The target was a glutathione S-transferase from Myxococcota, possibly a single domain of it: MSLVFYYAPMSTAVTVSWALEELGIPYEKVEIDLKARDQDKRGYRALNPNGKVPLLVHDGVPIFESAAIMMHLGETFGVERDLFPPPGLERAGAFKWLVWTNVSLGGAVARFLHNTSAQVPEERRSAKEGEVARADVETHLGILEAELADKRFLVGGTFSLADLHLASFVRFITIVGFATERWPNLHAWLERCTSRPAHTRSRAA

The starting nanobody, numbered sequentially along its chain, was: QVQLQESGGGLVQAGGSLRLSCAASGSISDVNRAGWYRQAPGKQREFVAISKNGEINYAGSVKGRFTISRDNAKNTVYLQMNSLEPEDTAVYYCNVKWGDRLYWGQGTQVTVSA

A model of the two together, with the target as the first chain:
């Protein structure tokens, strides 16, 4: 069995690093130098036509998109480790939150960053669009806050890769300016997720 | 610290039954999750039955033929296997989860002859 994980430091690929540490399975890491434009080279593009990280290659099969990587890792390795629900409605719940994280929350965050980041030329930014996107991010955090009012974790009563994936994104957005203390259930849930030893190990690696 | 020991495997003819036991070295009354898995030669390990929070899930290939149960007084998790088929031939593993830790047995061989 071969797992090769392609990543870059200080990228969204840290979500996959954390998942692999939680699973405790052997894997190889391959660093992609984004400044050297390794992601544009023909060899990498043959594996991931989007030219992005993360990328997971399992027995020669390339898998991109962090939600898809979480689904694959969860179905293949997570069930026996109690990190992913078996087939059934709880698994449908895990799929829902994995996709929601990328599409709904991630879409709002991407619009916010596009309009507020100094890395984007001023003529491509809109202060009004940034305000709308900030409100959209806060609306999505409110949805998560309400969901966590009577749950410790998103599905199945215990921590899963759905929590891991979403917690990674929420942690990122606190760094870019969304303090979570305004949402006490979400804040407590984030602390529960990120206090796990595997999260600490994934940051050290 | 918990140790798990499987027993009850062996050779059986198709259509027969076996009961696997997974004896724990400590109390299982606080076990969050118990499960049975199997690995046939040349195949990946697959789940067979999982009991978690009062809910039970079976792999489609064994549903209706296999039953997971446990006896807290004996600190034992069971897998009752009925209507056995040659395709059920595998090493069977149990695991349990106490708190945040998973514990595995070493496996017991089940061989179903035609």
């Amino acid at each position: 069995m071969s797992l090769v994980f392609y990543y870059a430091p200080m990228s969204t690929a840290v979500t996959v690093s954390w998942a692999l540490e939680e699973l405790g399975i052997p894997y190889e890491k391959v660093e992609i130098d984004l400044k050297a434009r390794d992601q544009d080279k023909r060899g990498y593009r043959a594996l991931n036509p989007n030219g992005k990280v993360p990328l997971l290659v399992h027995d020669g099969v390339p898998i991109f998109e962090s939600a898809a990587i979480m689904m694959h890792l969860g179905e293949t390795f997570g069930v026996e480790r109690d990190l992913f629900p078996p087939p059934g409605l709880e698994r449908a719940g895990a799929f829902k939150w994995l996709v929601w994280t990328n599409v709904s929350l991630g879409g709002a965050v991407a619009r916010f960053l596009h309009n507020t980041s100094a890395q984007v030329p001023e003529e491509r930014r809109s202060a009004k669009e940034g305000e709308v996107a900030r409100a959209d991010v806060e609306t999505h955090l409110g949805i998560l806050e309400a969901e966590l009012a009577d749950k410790r974790f998103l599905v199945g009563g215990t921590f899963s890769l759905a929590d891991l994936h979403l917690a990674s994104f929420v942690r990122f957005i606190t760094i870019v300016g969304f303090a979570t203390e305004r949402w006490p259930n979400l804040h407590a849930w984030l602390e529960r997720c990120t206090s796990r030893p595997a999260h600490t190990r994934s940051r050290a690696a | 610290q918990v140790q798990l020991q499987e027993s009850g495997g062996g050779l059986v003819q198709a259509g027969g039954s076996l009961r696997l036991s997974c004896a724990a070295s400590g109390s299982i009354s606080d076990v969050n999750r118990a499960g049975w898995y199997r690995q046939a030669p040349g195949k990946q390990r697959e789940f067979v039955a999982i009991s978690k929070n009062g809910e039970i899930n079976y792999a489609g290939s064994v549903k209706g033929r296999f039953t997971i149960s446990r006896d807290n007084a004996k600190n034992t998790v069971y897998l009752q296997m009925n209507s056995l088929e040659p395709e059920d031939t595998a090493v069977y593993y149990c695991n349990v989860k106490w708190g945040d830790r998973l514990y595995w047995g070493q496996g017991t061989q089940v061989t179903v002859s035609a």

Every structure and binding outcome here is a prediction from a modeled interface, not a measurement.

The first variant made two swaps in the nanobody, R33P in CDR1 and N57E in CDR2. R33 had formed a salt bridge with target D82 and a hydrogen bond to the backbone of target V79, while N57 had rested on target P86. Relative to the starting design, the initial baseline, the pair was predicted to be detrimental to binding. The variant could not be placed reliably on the target. Losing the arginine's bonds was a plausible cause, though the two swaps were not separated.

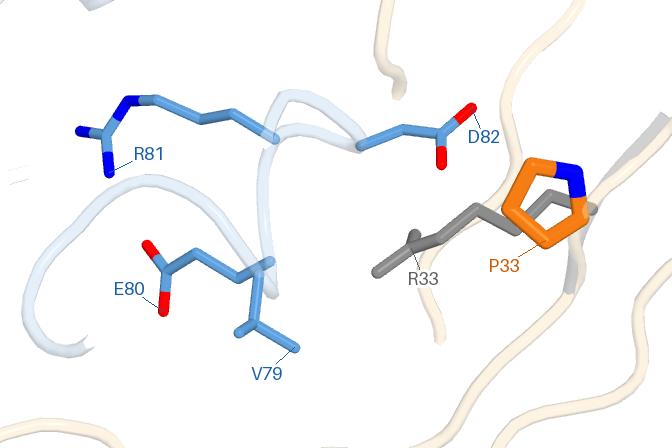
R33P laid onto the earlier design's pose near target V79, E80, R81 and D82, with the old side chain gray, the new one orange and target residues blue. Only one of the repeated predictions is pictured each time, with dashes for its possible hydrogen bonds; a bond that most other predictions lack is treated as absent in the text.

K97Y replaced a CDR3 lysine that also lay against target D82 and formed a salt bridge with it. Its modeled effect was to reduce binding, so the baseline stood. No dependable pose emerged, but a neutral tyrosine presumably could not replace the lysine's attraction to the aspartate.

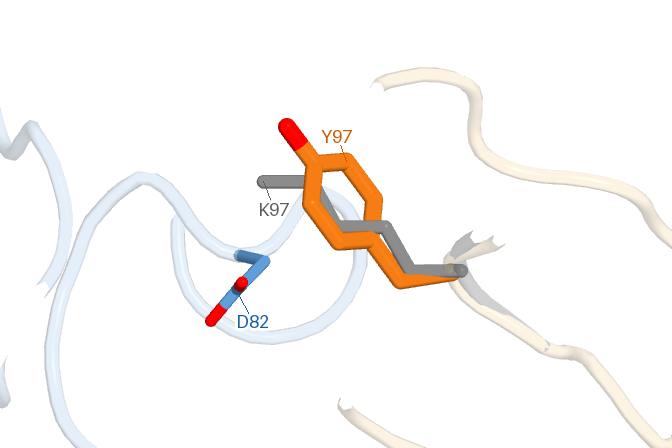
K97Y laid onto the earlier design's pose beside target D82.

N53L changed a CDR2 asparagine that only grazed target G156. The variant was predicted to be strongly affinity-enhancing and became the baseline. L53 settled against target G157. Glycine leaves its backbone exposed, and the leucine probably covered this stretch of loop better than the smaller, polar asparagine had.

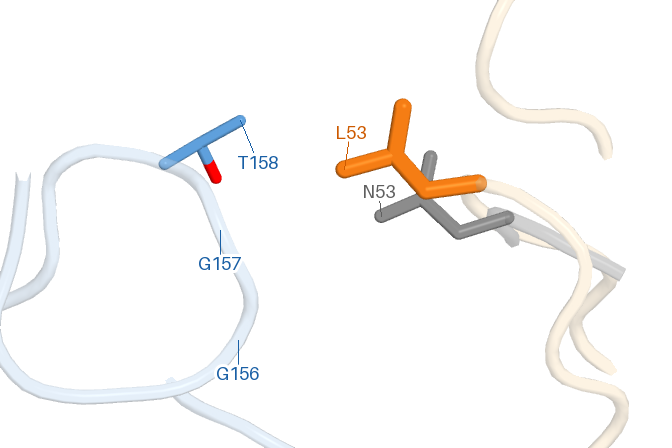
N53L beside target G156, G157 and T158.

I50P and K52R came together in CDR2. I50 had touched target P86, while K52 had made a salt bridge to target D82 and hydrogen bonds to target T158 and the G156 backbone. The pair was expected to be highly detrimental to binding and was dropped. Its placement was uncertain. Proline may have distorted the strand, or arginine's broader tip may have fitted poorly among the lysine's partners.

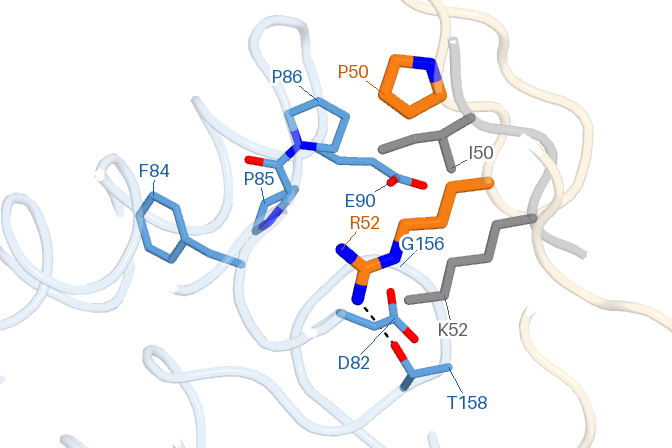
I50P and K52R, with target residues including D82, P86, G156 and T158.

R33P was then tried alone, removing the arginine that held target V79 and D82. Its computed effect was to reduce binding sharply, and R33 stayed. Although the new contacts were unresolved, this loss belonged to position 33 alone. Proline lacks the arginine's charge and hydrogen-bond donors, and it may also have constrained CDR1.

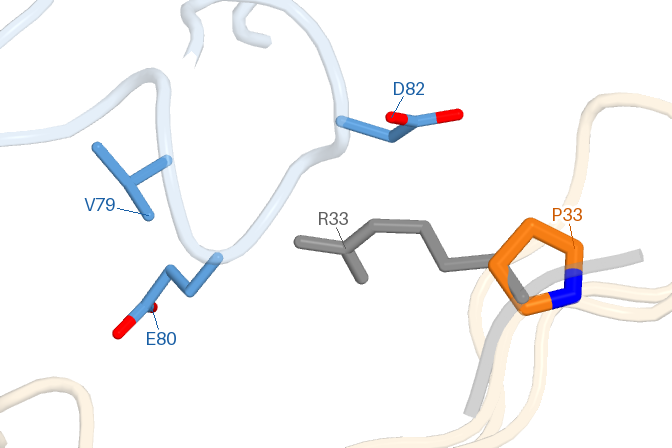
R33P laid onto the earlier design's pose near target V79, E80 and D82.

R33T with K52R altered two of the nanobody's salt-bridge partners for target D82. The variant was predicted to be strongly affinity-lowering and was set aside. It gave no trustworthy pose. Keeping a positive charge at 52 did not save the pair, perhaps because the short, neutral threonine could not do the work of R33.

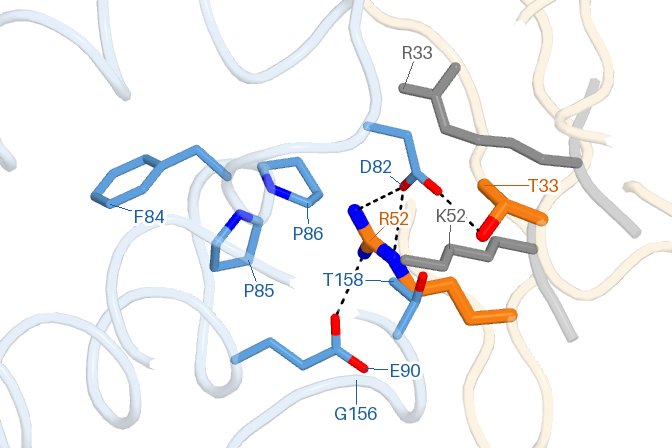
R33T and K52R, with target residues including D82, P86, G156 and T158.

The next variant combined E55K in CDR2 with R101E in CDR3. Neither old residue had a steady contact in the baseline, although E55 had sat near the like-charged target E90 in the starting design. The pair was predicted to benefit binding, and both swaps were carried forward. K55 formed a salt bridge with target E90, while E101 made no lasting contact. The charge reversal at 55 was the likelier source of the gain, but it was not tested alone.

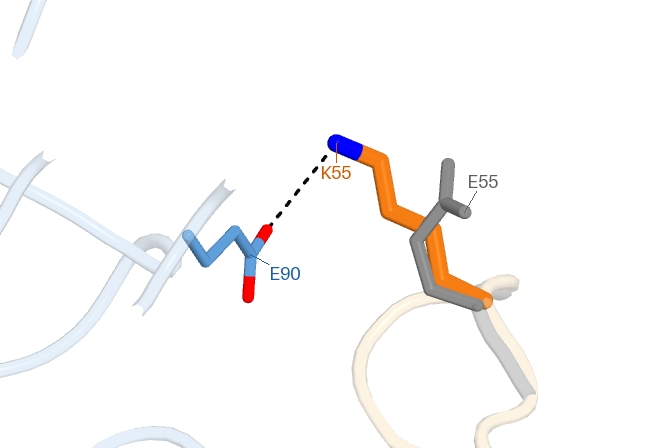
E55K beside target E90.

K52T shortened the CDR2 side chain that linked target D82, G156 and T158. Its modeled effect was a large reduction in binding, and K52 was kept. The variant had no well-defined pose. Threonine probably lacked both the charge to pair with the aspartate and the length to span the two target loops.

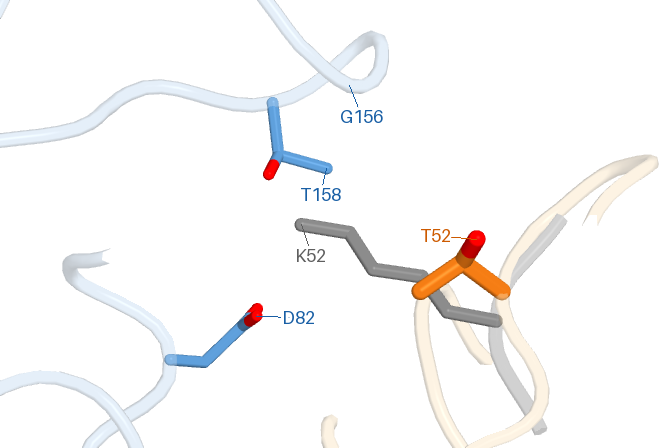
K52T among target D82, G156 and T158.

L102W enlarged the CDR3 residue that lay against target R81. The variant was computed to be strongly affinity-lowering and was not kept. With no reliable placement, the reason remained a guess: the rigid indole may not have fitted where leucine met the arginine.

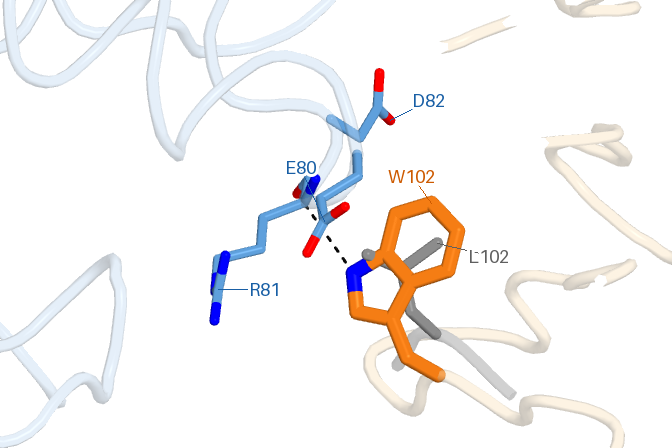
L102W near target E80, R81 and D82.

L102P put proline in place of the same leucine next to target R81. It was expected to be very detrimental to binding, leaving the baseline unchanged. The contacts again could not be assigned. Proline offers less reach and restricts the backbone, and together with the tryptophan result this suggested that leucine's particular shape mattered.

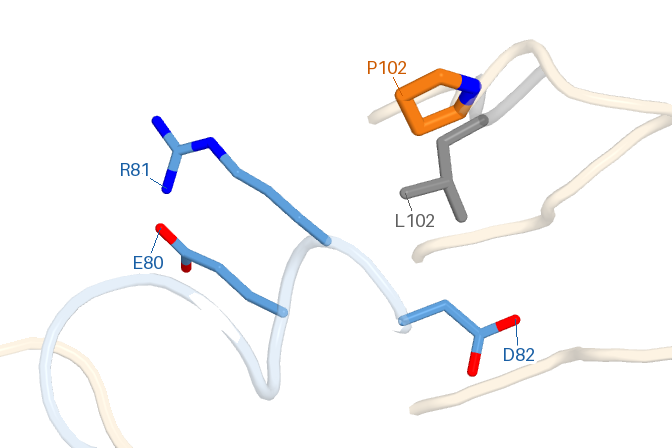
L102P near target E80, R81 and D82.

N57D made an acid of the CDR2 asparagine resting on target P86. In the prediction it did essentially nothing to binding, and the baseline kept N57. The similarly sized D57 still touched target P86. Its negative charge came close to target E90, apparently at little net cost.

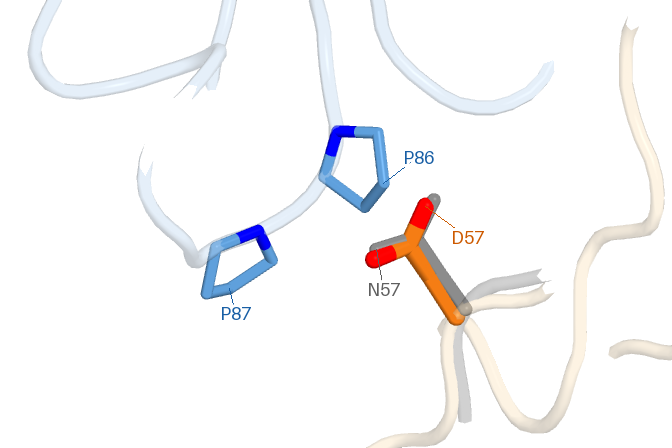
N57D beside target P86 and P87.

K55E and L102P together replaced the lysine paired with target E90 and the leucine against target R81. The variant was predicted to be strongly affinity-lowering and was discarded. No clear pose was found. Restoring an acid near target E90 may have hurt, but L102P had already caused a large predicted loss alone, so the share due to K55E was unknown.

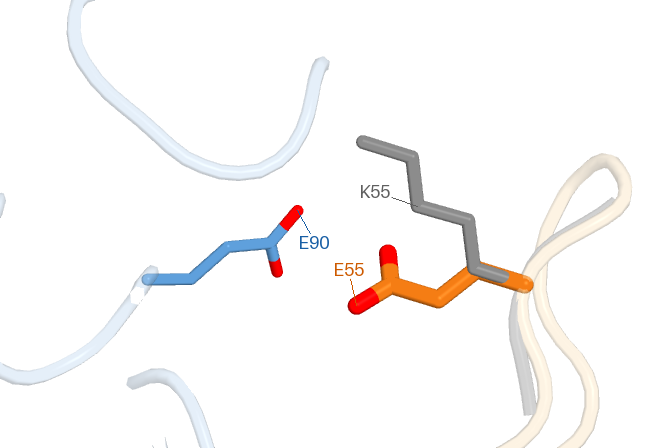
K55E laid onto the earlier design's pose beside target E90.

I50Y and L53Q changed two aliphatic CDR2 residues, which had touched target P86 and G157 respectively. The pair was modeled as highly detrimental to binding, and the baseline held. Y50 still met target P86, but Q53 only brushed target G156, G157 and T158. The nanobody's framework residue F47 also lost target P87 and picked up target V79. Looser cover of the glycine loop, a shift forced by the bulky tyrosine, or both could have been responsible.

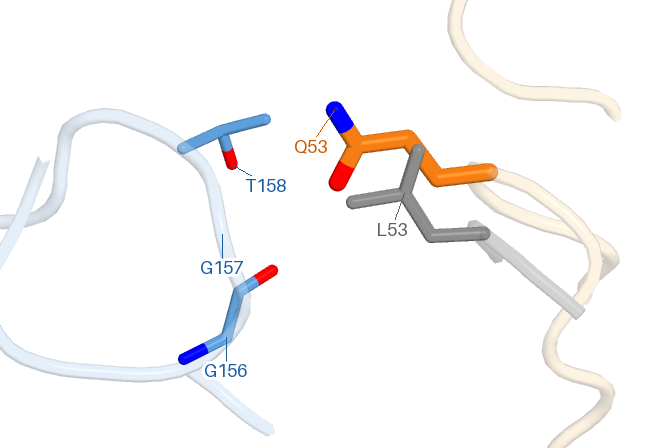
L53Q beside target G156, G157 and T158.

R33M with L102R removed the arginine bonded to target V79 and D82 and replaced the leucine lying on target R81. The predicted effect was to reduce binding greatly, so neither swap was kept. The pose was too uncertain to read. Methionine could not form the salt bridge, and R102 may have been repelled by target R81.

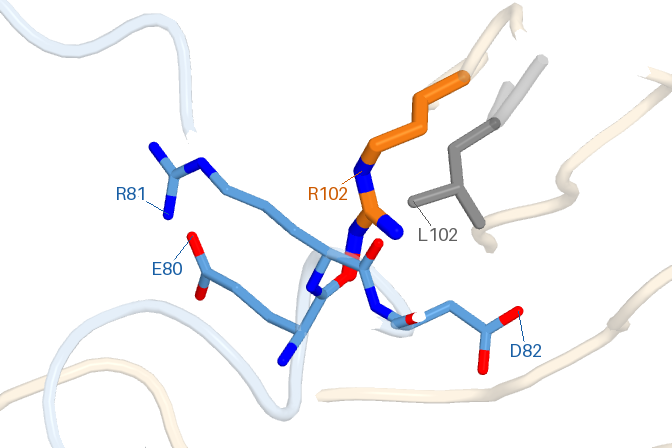
L102R near target E80, R81 and D82.

N57F in CDR2 was paired with W98F in CDR3. N57 had touched target P86, whereas W98 had no consistent contact. The variant was predicted to be affinity-enhancing and became the baseline. F57 lay against both P86 and E90 of the target, while F98 still had no steady partner. Aromatic rings pack well on proline, so the broader contact at 57 was the likelier explanation, though neither swap was isolated.

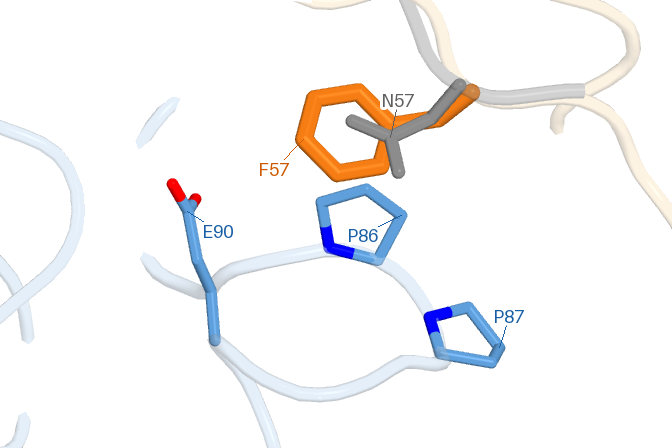
N57F among target P86, P87 and E90.

R33P was combined with G99D in CDR3. R33 had held target V79 and D82, and G99 had made no stable contact. The pair was expected to be detrimental to binding and was not adopted. P33 still touched target D82, but the salt bridge and the hydrogen bond to target V79 were gone, and D99 found no partner. Those missing bonds probably explained the loss, in keeping with the other swaps at 33.

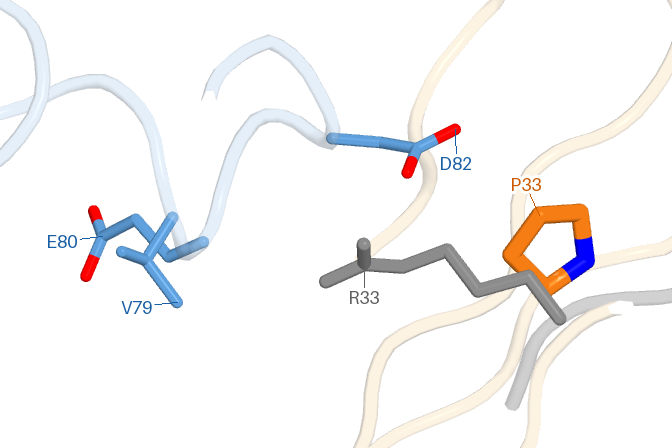
R33P near target V79, E80 and D82.

The best design carried N53L, E55K, N57F, W98F and R101E. It had a confidently modeled interface and was predicted to bind far better than the start.

Its sequence was: QVQLQESGGGLVQAGGSLRLSCAASGSISDVNRAGWYRQAPGKQREFVAISKLGKIFYAGSVKGRFTISRDNAKNTVYLQMNSLEPEDTAVYYCNVKFGDELYWGQGTQVTVSA

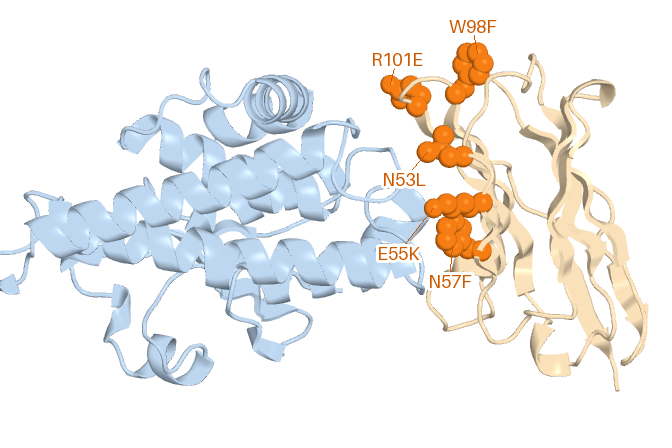
The whole final complex, with the target pale blue, the nanobody pale orange and the side chains that differ from the start as orange spheres.

Overall, the predictions favored a binder that met this target's acidic residues with positive charges. Nanobody R33, K52 and K97 surrounded target D82, and K55 paired with target E90. Target E80 was held by the nanobody's R45 salt bridge, packing from Y37 and W104, and a hydrogen bond from N95 to its backbone, although none of these four was varied.

Around the charges, the predictions favored nonpolar side chains of suitable shape: leucine at 53 against target G157, leucine at 102 against target R81, and F47, I50 and probably F57 around target P86. N53L was the only gain traced to a single swap, and F98 and E101 had no evident role at the interface. The predictions argued against giving up any of the positive charges around target D82, introducing proline at contact positions, or enlarging L102 to tryptophan. Arginine at 52 or 102, tyrosine at 50 and glutamine at 53 also looked unfavorable, though each was seen only alongside another swap.